Client: A phenylalanine sits amid the helices of this site on an N-acetyltransferase from Alphaproteobacteria. What suits the surface around it?

The target is: MASSNLSKIEQLEKISEISADEWNSCVGADEPFARHEFLSSLEDSQCVHPQKGWMPQHLVLRDKDQIKACCPLYLKNHSYGEYVFDWSWAEAYERAGGRYYPKLQCAIPFTPVSGQRIMASPNATNEDKASLLSAMIERAQDLNISSLHITFAEKSEWQLMQQQGLLARTGHQYHWENQNYQNFDDFLAQLSSRKRKTLRKERRAVQESGVAIITLSGDEIKEHHWDAFYQFYMDTSARKWGHPYLNRDFFSLLNQRLGSSVVLVLVLKDEGIVAGALNLKGSETLYGRYWGCVEDYKFLHFETCYYQAIDYAIAHNLKRVEAGAQGQHKIQRGYLPVETYSAHWIADPAFEKAVQDFLDHDMRINSHEMQELAKLSPYKCG

The starting minibinder is: MTEEERRRAEERVEILKAQYVELRQILLETGGQDEEAKVELHEVYVELLMIQHALHKDEEERERRQ

Structure prediction before any mutation:
Amino acid sequence: MASSNLSKIEQLEKISEISADEWNSCVGADEPFARHEFLSSLEDSQCVHPQKGWMPQHLVLRDKDQIKACCPLYLKNHSYGEYVFDWSWAEAYERAGGRYYPKLQCAIPFTPVSGQRIMASPNATNEDKASLLSAMIERAQDLNISSLHITFAEKSEWQLMQQQGLLARTGHQYHWENQNYQNFDDFLAQLSSRKRKTLRKERRAVQESGVAIITLSGDEIKEHHWDAFYQFYMDTSARKWGHPYLNRDFFSLLNQRLGSSVVLVLVLKDEGIVAGALNLKGSETLYGRYWGCVEDYKFLHFETCYYQAIDYAIAHNLKRVEAGAQGQHKIQRGYLPVETYSAHWIADPAFEKAVQDFLDHDMRINSHEMQELAKLSPYKCG
Amino acid sequence: MTEEERRRAEERVEILKAQYVELRQILLETGGQDEEAKVELHEVYVELLMIQHALHKDEEERERRQ
């Protein structure tokens, strides 16, 4: 007996148009960046705003009044704050007489972290997920725009996206995997003797420099901790990109709304906070996001961002640490390459084929590069 | 496009693909720290896409005429 009741797609112009409980019923436990609290902190602080080139267009799939699936979706007039870069696509298309912006982006703003993009409640079917994906494509078609980009998706979602004709793109990041270690020395025992000695030496140098390192979460973090961290964040962003994406209010809202998932590592020397690293925690993963300091201290970056994160993950029985920033130095500290996934819909058929030709070539290069990077592993051969 | 223009474009694509591989290798070896290579990579990528786009548009037109 066929039902005439069809699921309904609802578009949100602000995340506040849906309750946190409803949105979060589709969000996995290891996904702090997909939570309503994180997204609402971005919008309410105005780091994400139409005037900043990020216009929320979130989609929600409902059957009757029950949410089945949702996705964070934005209409973009630029490609800043993204980490699967399409600047070459935009320039090529515009020089050929096309209009590349606005485009649609399914992503967590400013956040190069893999996770669900087709977020589904426990009672959702594969048909519900496919319907939401189709709705994203239909939205792009209705707006008569150049493209839709779904970045940092999970592999199973990415396979569904390819089945619906979206172009496949891969990249890589670095993860540290917890092999049920009891402590940091247990982890070191898995490394070559030379690498064990190196890491021990680096940690000892920081210990002997006279710093104290604290790790704060939730109510332990006070506004003056954020004041200090924000100065580090601003200094780093100004030197590298000219303008930060996140403002001071964002960090206060983040702590107020999602503080139990915040893991802030601070370095103290003399009577001041001199460095910090911001992480977020899911049920299985510690996600490194930002680092900064007032001066360059030998090995402090490695200690604060990598070794403290490893200690934390072991102590809290987390399965992995994802280091935020790129860099081959992570490999020597036990972070190995893993694939990342994005999918792309392009309206113009000839341009789609040009991008497809290139992506086929680029993915082979990425796979080769991952193989070469894996050879730099510090882990001893069995 | 004329047949000669199309042939020249296809030859240019192969040159650009080879340049792209070379620049990616430089970036792999320098850990992403060669800013000049990044700029060159972007320019190679843009030209490659523009030529491939033009070739595919020409193919679409040829199919319509047949």

Consultant: That is the target's Phe358, and two binder helices lie across the site. Every structure and outcome here is computed, with nothing measured. Residues I number above 66 are the target's; the rest are the binder's.

Client: What does tyrosine in place of Gln52, on the second helix, do?

Consultant: The modelled interaction gets stronger. Glutamine touches only target Ala354, while tyrosine also reaches Asp357 and Phe358, probably burying more surface. This becomes the parent sequence.

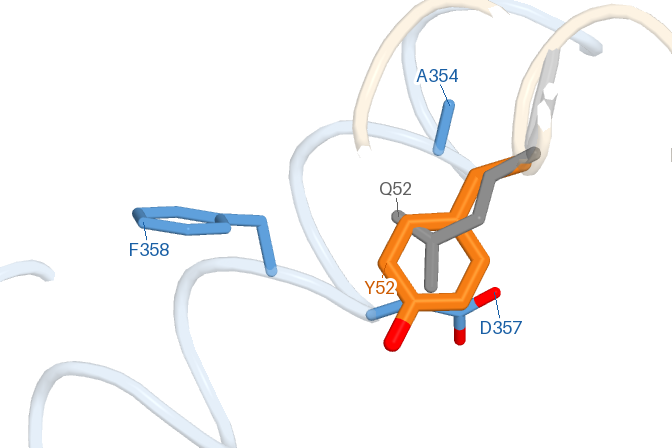
Tyrosine (orange) in place of binder Gln52 (gray), with target Ala354, Asp357 and Phe358 (blue). Only one of the repeated predictions is pictured each time, with dashes for its possible hydrogen bonds; the description keeps to bonds found in a majority of the models.

Client: And tyrosine in place of His42, alanine in place of Tyr45 and phenylalanine in place of His53?

Consultant: Together they strengthen the modelled interaction, and all enter the parent sequence. Phe53 keeps histidine's contacts with target Tyr93 and Phe351 and adds Ala96, plausibly suiting that nonpolar patch. Tyr42 adds Trp87, while Ala45 gives up Ser88 and Trp89 but retains Phe358. No single mutation can take the credit.

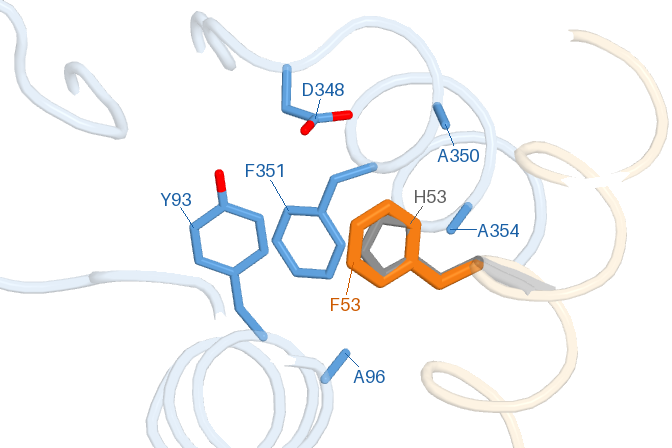
Phenylalanine in place of His53, with target Tyr93, Ala96 and Phe351.

Client: What about isoleucine in place of Leu28, serine in place of Leu49 and methionine in place of Phe53?

Consultant: The modelled interaction gets much weaker, so the parent stands. Leu49 nestles among target Trp89, Ala92, Val355 and Phe358, a hydrophobic surface that small, polar serine only grazes. That seems the likeliest cause, since Ile28 keeps its contacts and Met53 still meets Tyr93 and Phe351.

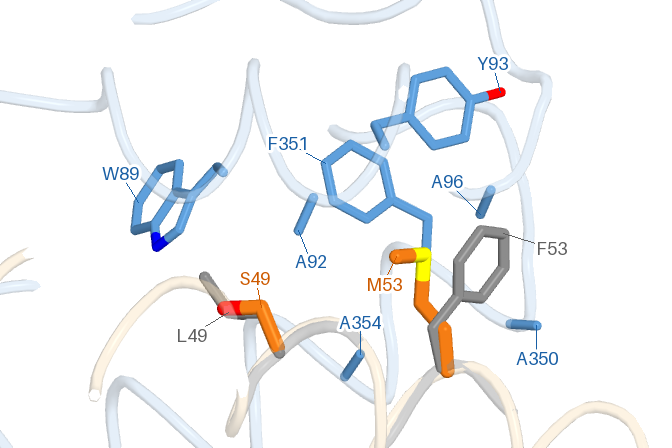
Methionine in place of Phe53 and serine in place of Leu49, with target Trp89, Tyr93 and Phe351.

Client: Tyrosine in place of Glu60?

Consultant: The modelled interaction holds steady. Glutamate's hydrogen bond to the target's Ala350 backbone gives way to ring contact with Pro349, perhaps an even trade. Glu60 stays.

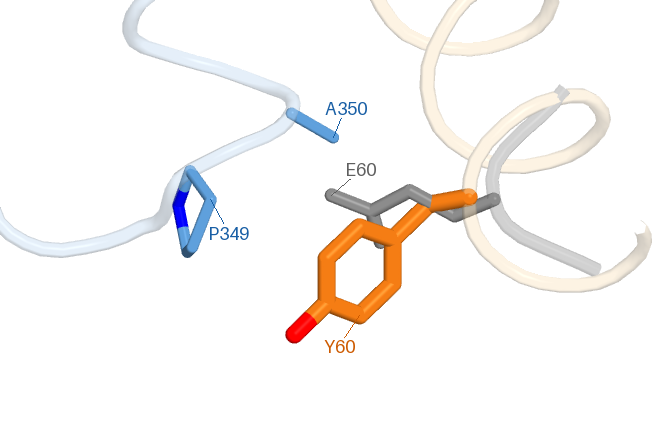
Tyrosine in place of Glu60, with target Pro349 and Ala350.

Client: How does valine in place of Leu28, on the first helix, fare?

Consultant: Modelled strength hardly changes. Valine keeps the backbone hydrogen bond to target Gln328 and still touches Glu369 and Leu373, though Tyr42 loses its bond to Glu91. The parent keeps leucine.

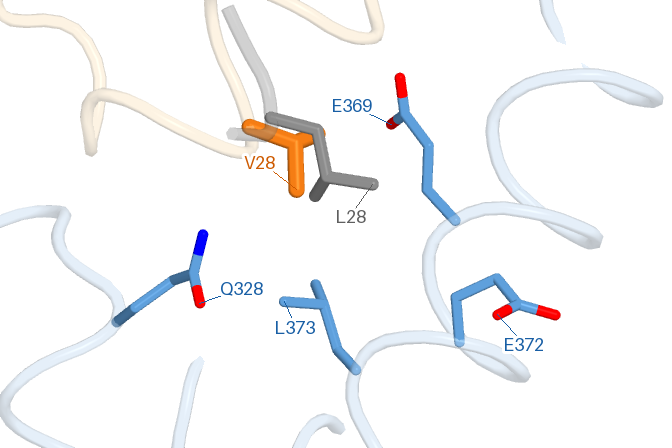
Valine in place of Leu28, with target Gln328, Glu369 and Leu373.

Client: Suppose a round combines aspartate in place of Glu3, histidine in place of Tyr42 and glutamate in place of Tyr52?

Consultant: The modelled interaction stays level, and none is kept. Position 3 has no lasting target contact either way, and histidine, like tyrosine, hydrogen-bonds to Glu91. Glu52 loses Phe358 and sits near negatively charged Asp357, with no evident net cost.

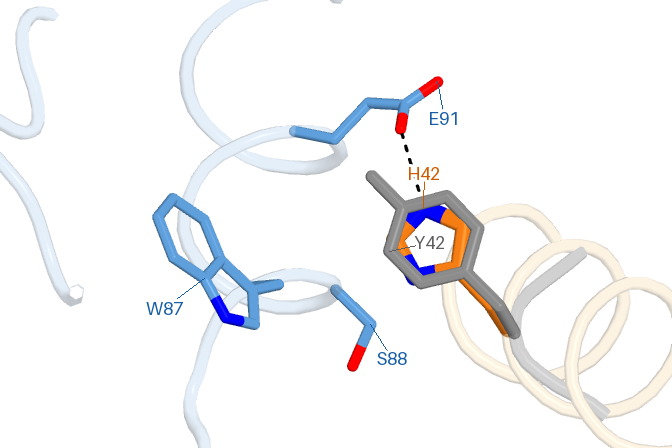
Histidine in place of Tyr42, with target Trp87, Ser88 and Glu91.

Client: And glutamate in place of Tyr52 alone?

Consultant: That leaves the modelled interaction about the same. Losing target Phe358 and bringing like charges together both look unfavorable, so the contacts don't explain this tolerance. Tyr52 remains.

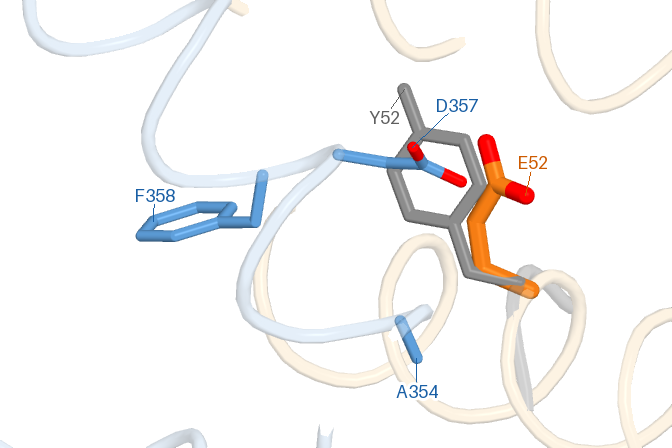
Glutamate in place of Tyr52, with target Ala354, Asp357 and Phe358.

Client: What of threonine in place of Val21, glutamine in place of Tyr52 and methionine in place of Glu60?

Consultant: Little changes in modelled strength, and the parent stands. Thr21 trades nonpolar contact with target Ile365 for a hydrogen bond to His361. Gln52 loses Phe358, while Met60 drops the bond to Ala350 but reaches Pro349 and Lys353. Gains and losses may cancel.

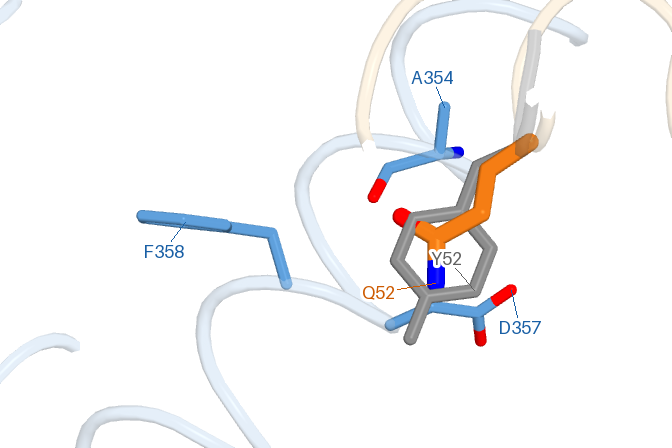
Glutamine in place of Tyr52, with target Ala354, Asp357 and Phe358.

Client: Then threonine in place of Val21 and methionine in place of Glu60, with arginine in place of Glu40?

Consultant: Again the modelled interaction is essentially unchanged. Thr21 and Met60 make the same exchanges, and neither residue at position 40 steadily touches the target. Nothing carries forward.

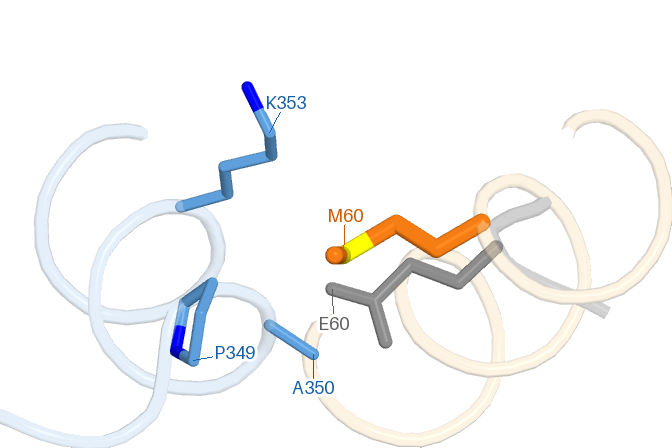
Methionine in place of Glu60, with target Pro349, Ala350 and Lys353.

Client: How about phenylalanine in place of Arg24, asparagine in place of Leu28 and glycine in place of Phe53?

Consultant: This round greatly weakens the modelled interaction and is dropped. Phe24 cannot form arginine's salt bridges to target Asp362 and Glu369, and Asn28 loses Leu373. Glycine vacates the patch at Tyr93 and Phe351 and may also loosen the helix. Any of these could contribute.

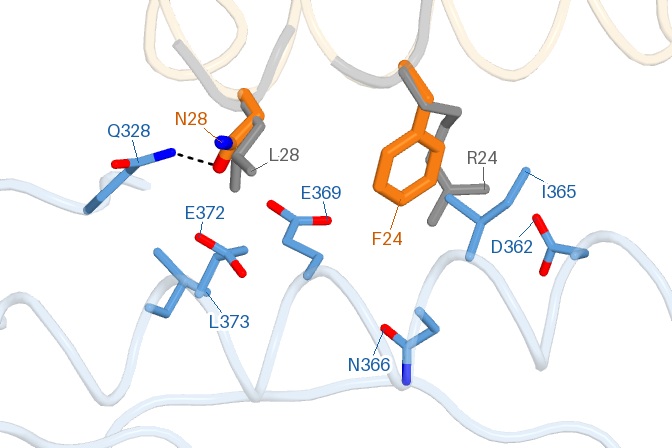
Asparagine in place of Leu28 and phenylalanine in place of Arg24, with target Asp362, Glu369 and Leu373.

Client: Leucine in place of Lys17?

Consultant: Modelled strength is much the same. Leucine still touches target His361, and removing a positive charge near Arg364 perhaps offsets the lost backbone hydrogen bond to that histidine. Lys17 stays.

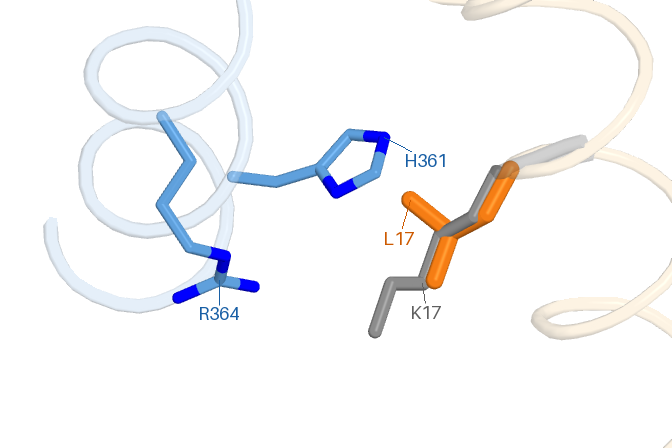
Leucine in place of Lys17, with target His361 and Arg364.

Client: What follows from methionine in place of Val46, tyrosine in place of Leu49 and glutamate in place of His56?

Consultant: A far weaker modelled interaction, with the binder sitting differently. Met46 has no stable contact, Tyr49 meets target Asp357 instead of the hydrophobic surface, and Glu56 loses histidine's bond to Asp357. Tyrosine may be too bulky for leucine's space, or glutamate repelled by Asp357; the shift obscures the cause. The parent is retained.

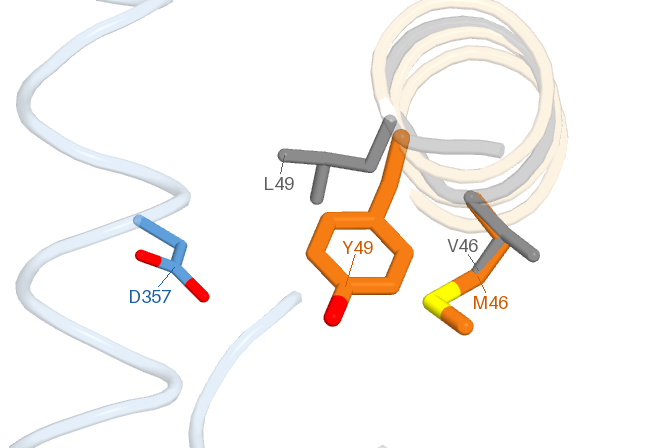
Tyrosine in place of Leu49 and methionine in place of Val46, with target Asp357 and the old binder overlaid on the new pose.

Client: And leucine in place of Arg24, arginine in place of Tyr52 and glycine in place of Glu60?

Consultant: The modelled interaction weakens sharply, so none is adopted. Arg52 gains a salt bridge to target Asp357 but loses Phe358, Gly60 lets go of Ala350, and Leu24 forfeits the bridges to Asp362 and Glu369. Since positions 52 and 60 tolerate other mutations, I suspect losing Arg24, though no round isolates it.

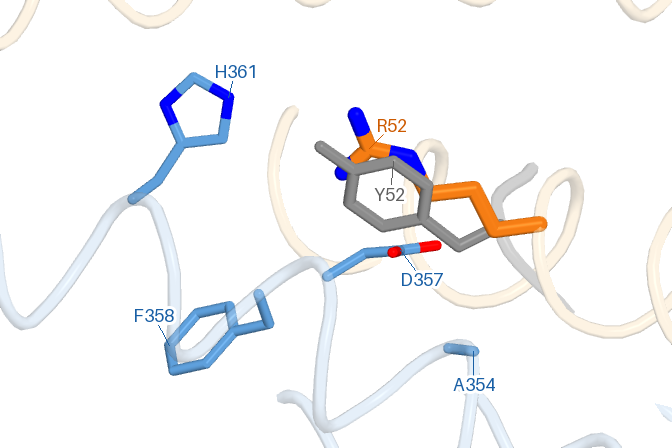
Arginine in place of Tyr52, with target Ala354, Asp357 and Phe358.

Client: Alanine in place of Tyr52?

Consultant: The modelled interaction barely moves, and the parent stands. Alanine touches only target Ala354, so tyrosine's wider reach seems dispensable in this parent. The contacts don't explain why it helps in the starting design.

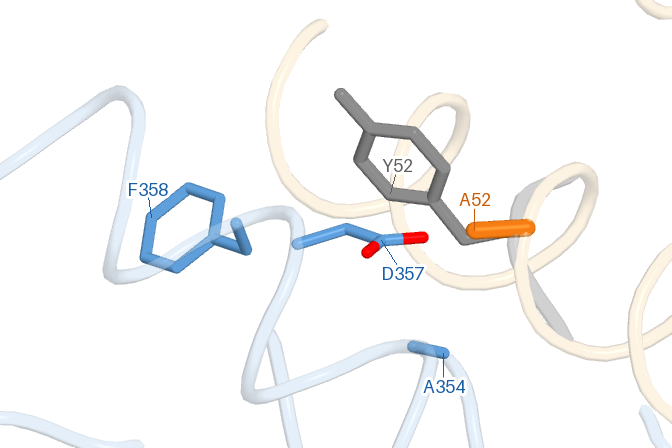
Alanine in place of Tyr52, with target Ala354, Asp357 and Phe358.

Client: Which design comes out best?

Consultant: The one carrying Tyr42, Ala45, Tyr52 and Phe53, whose modelled interaction is far stronger than at the start: MTEEERRRAEERVEILKAQYVELRQILLETGGQDEEAKVELYEVAVELLMIYFALHKDEEERERRQ

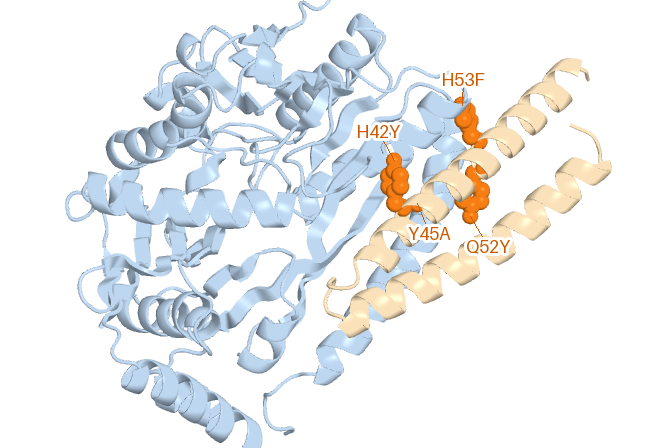
The final complex, with the target pale blue, the binder pale orange and the mutated side chains as orange spheres.

Client: So what does this target want?

Consultant: The predictions favor leucine at binder position 49 against target Trp89 and Phe358, phenylalanine at 53 beside Tyr93 and Phe351, and arginine at 24 pairing with Asp362 and Glu369, although each inference rests on combined mutations. Binder Tyr20 and His56 add hydrogen bonds to target acids, and leucine or valine serves at 28. Positions 17, 21, 42, 52 and 60 accept some variety. The predictions favor avoiding small polar or bulky aromatic residues at 49, glycine at the interface, and loss of the positive charge at 24.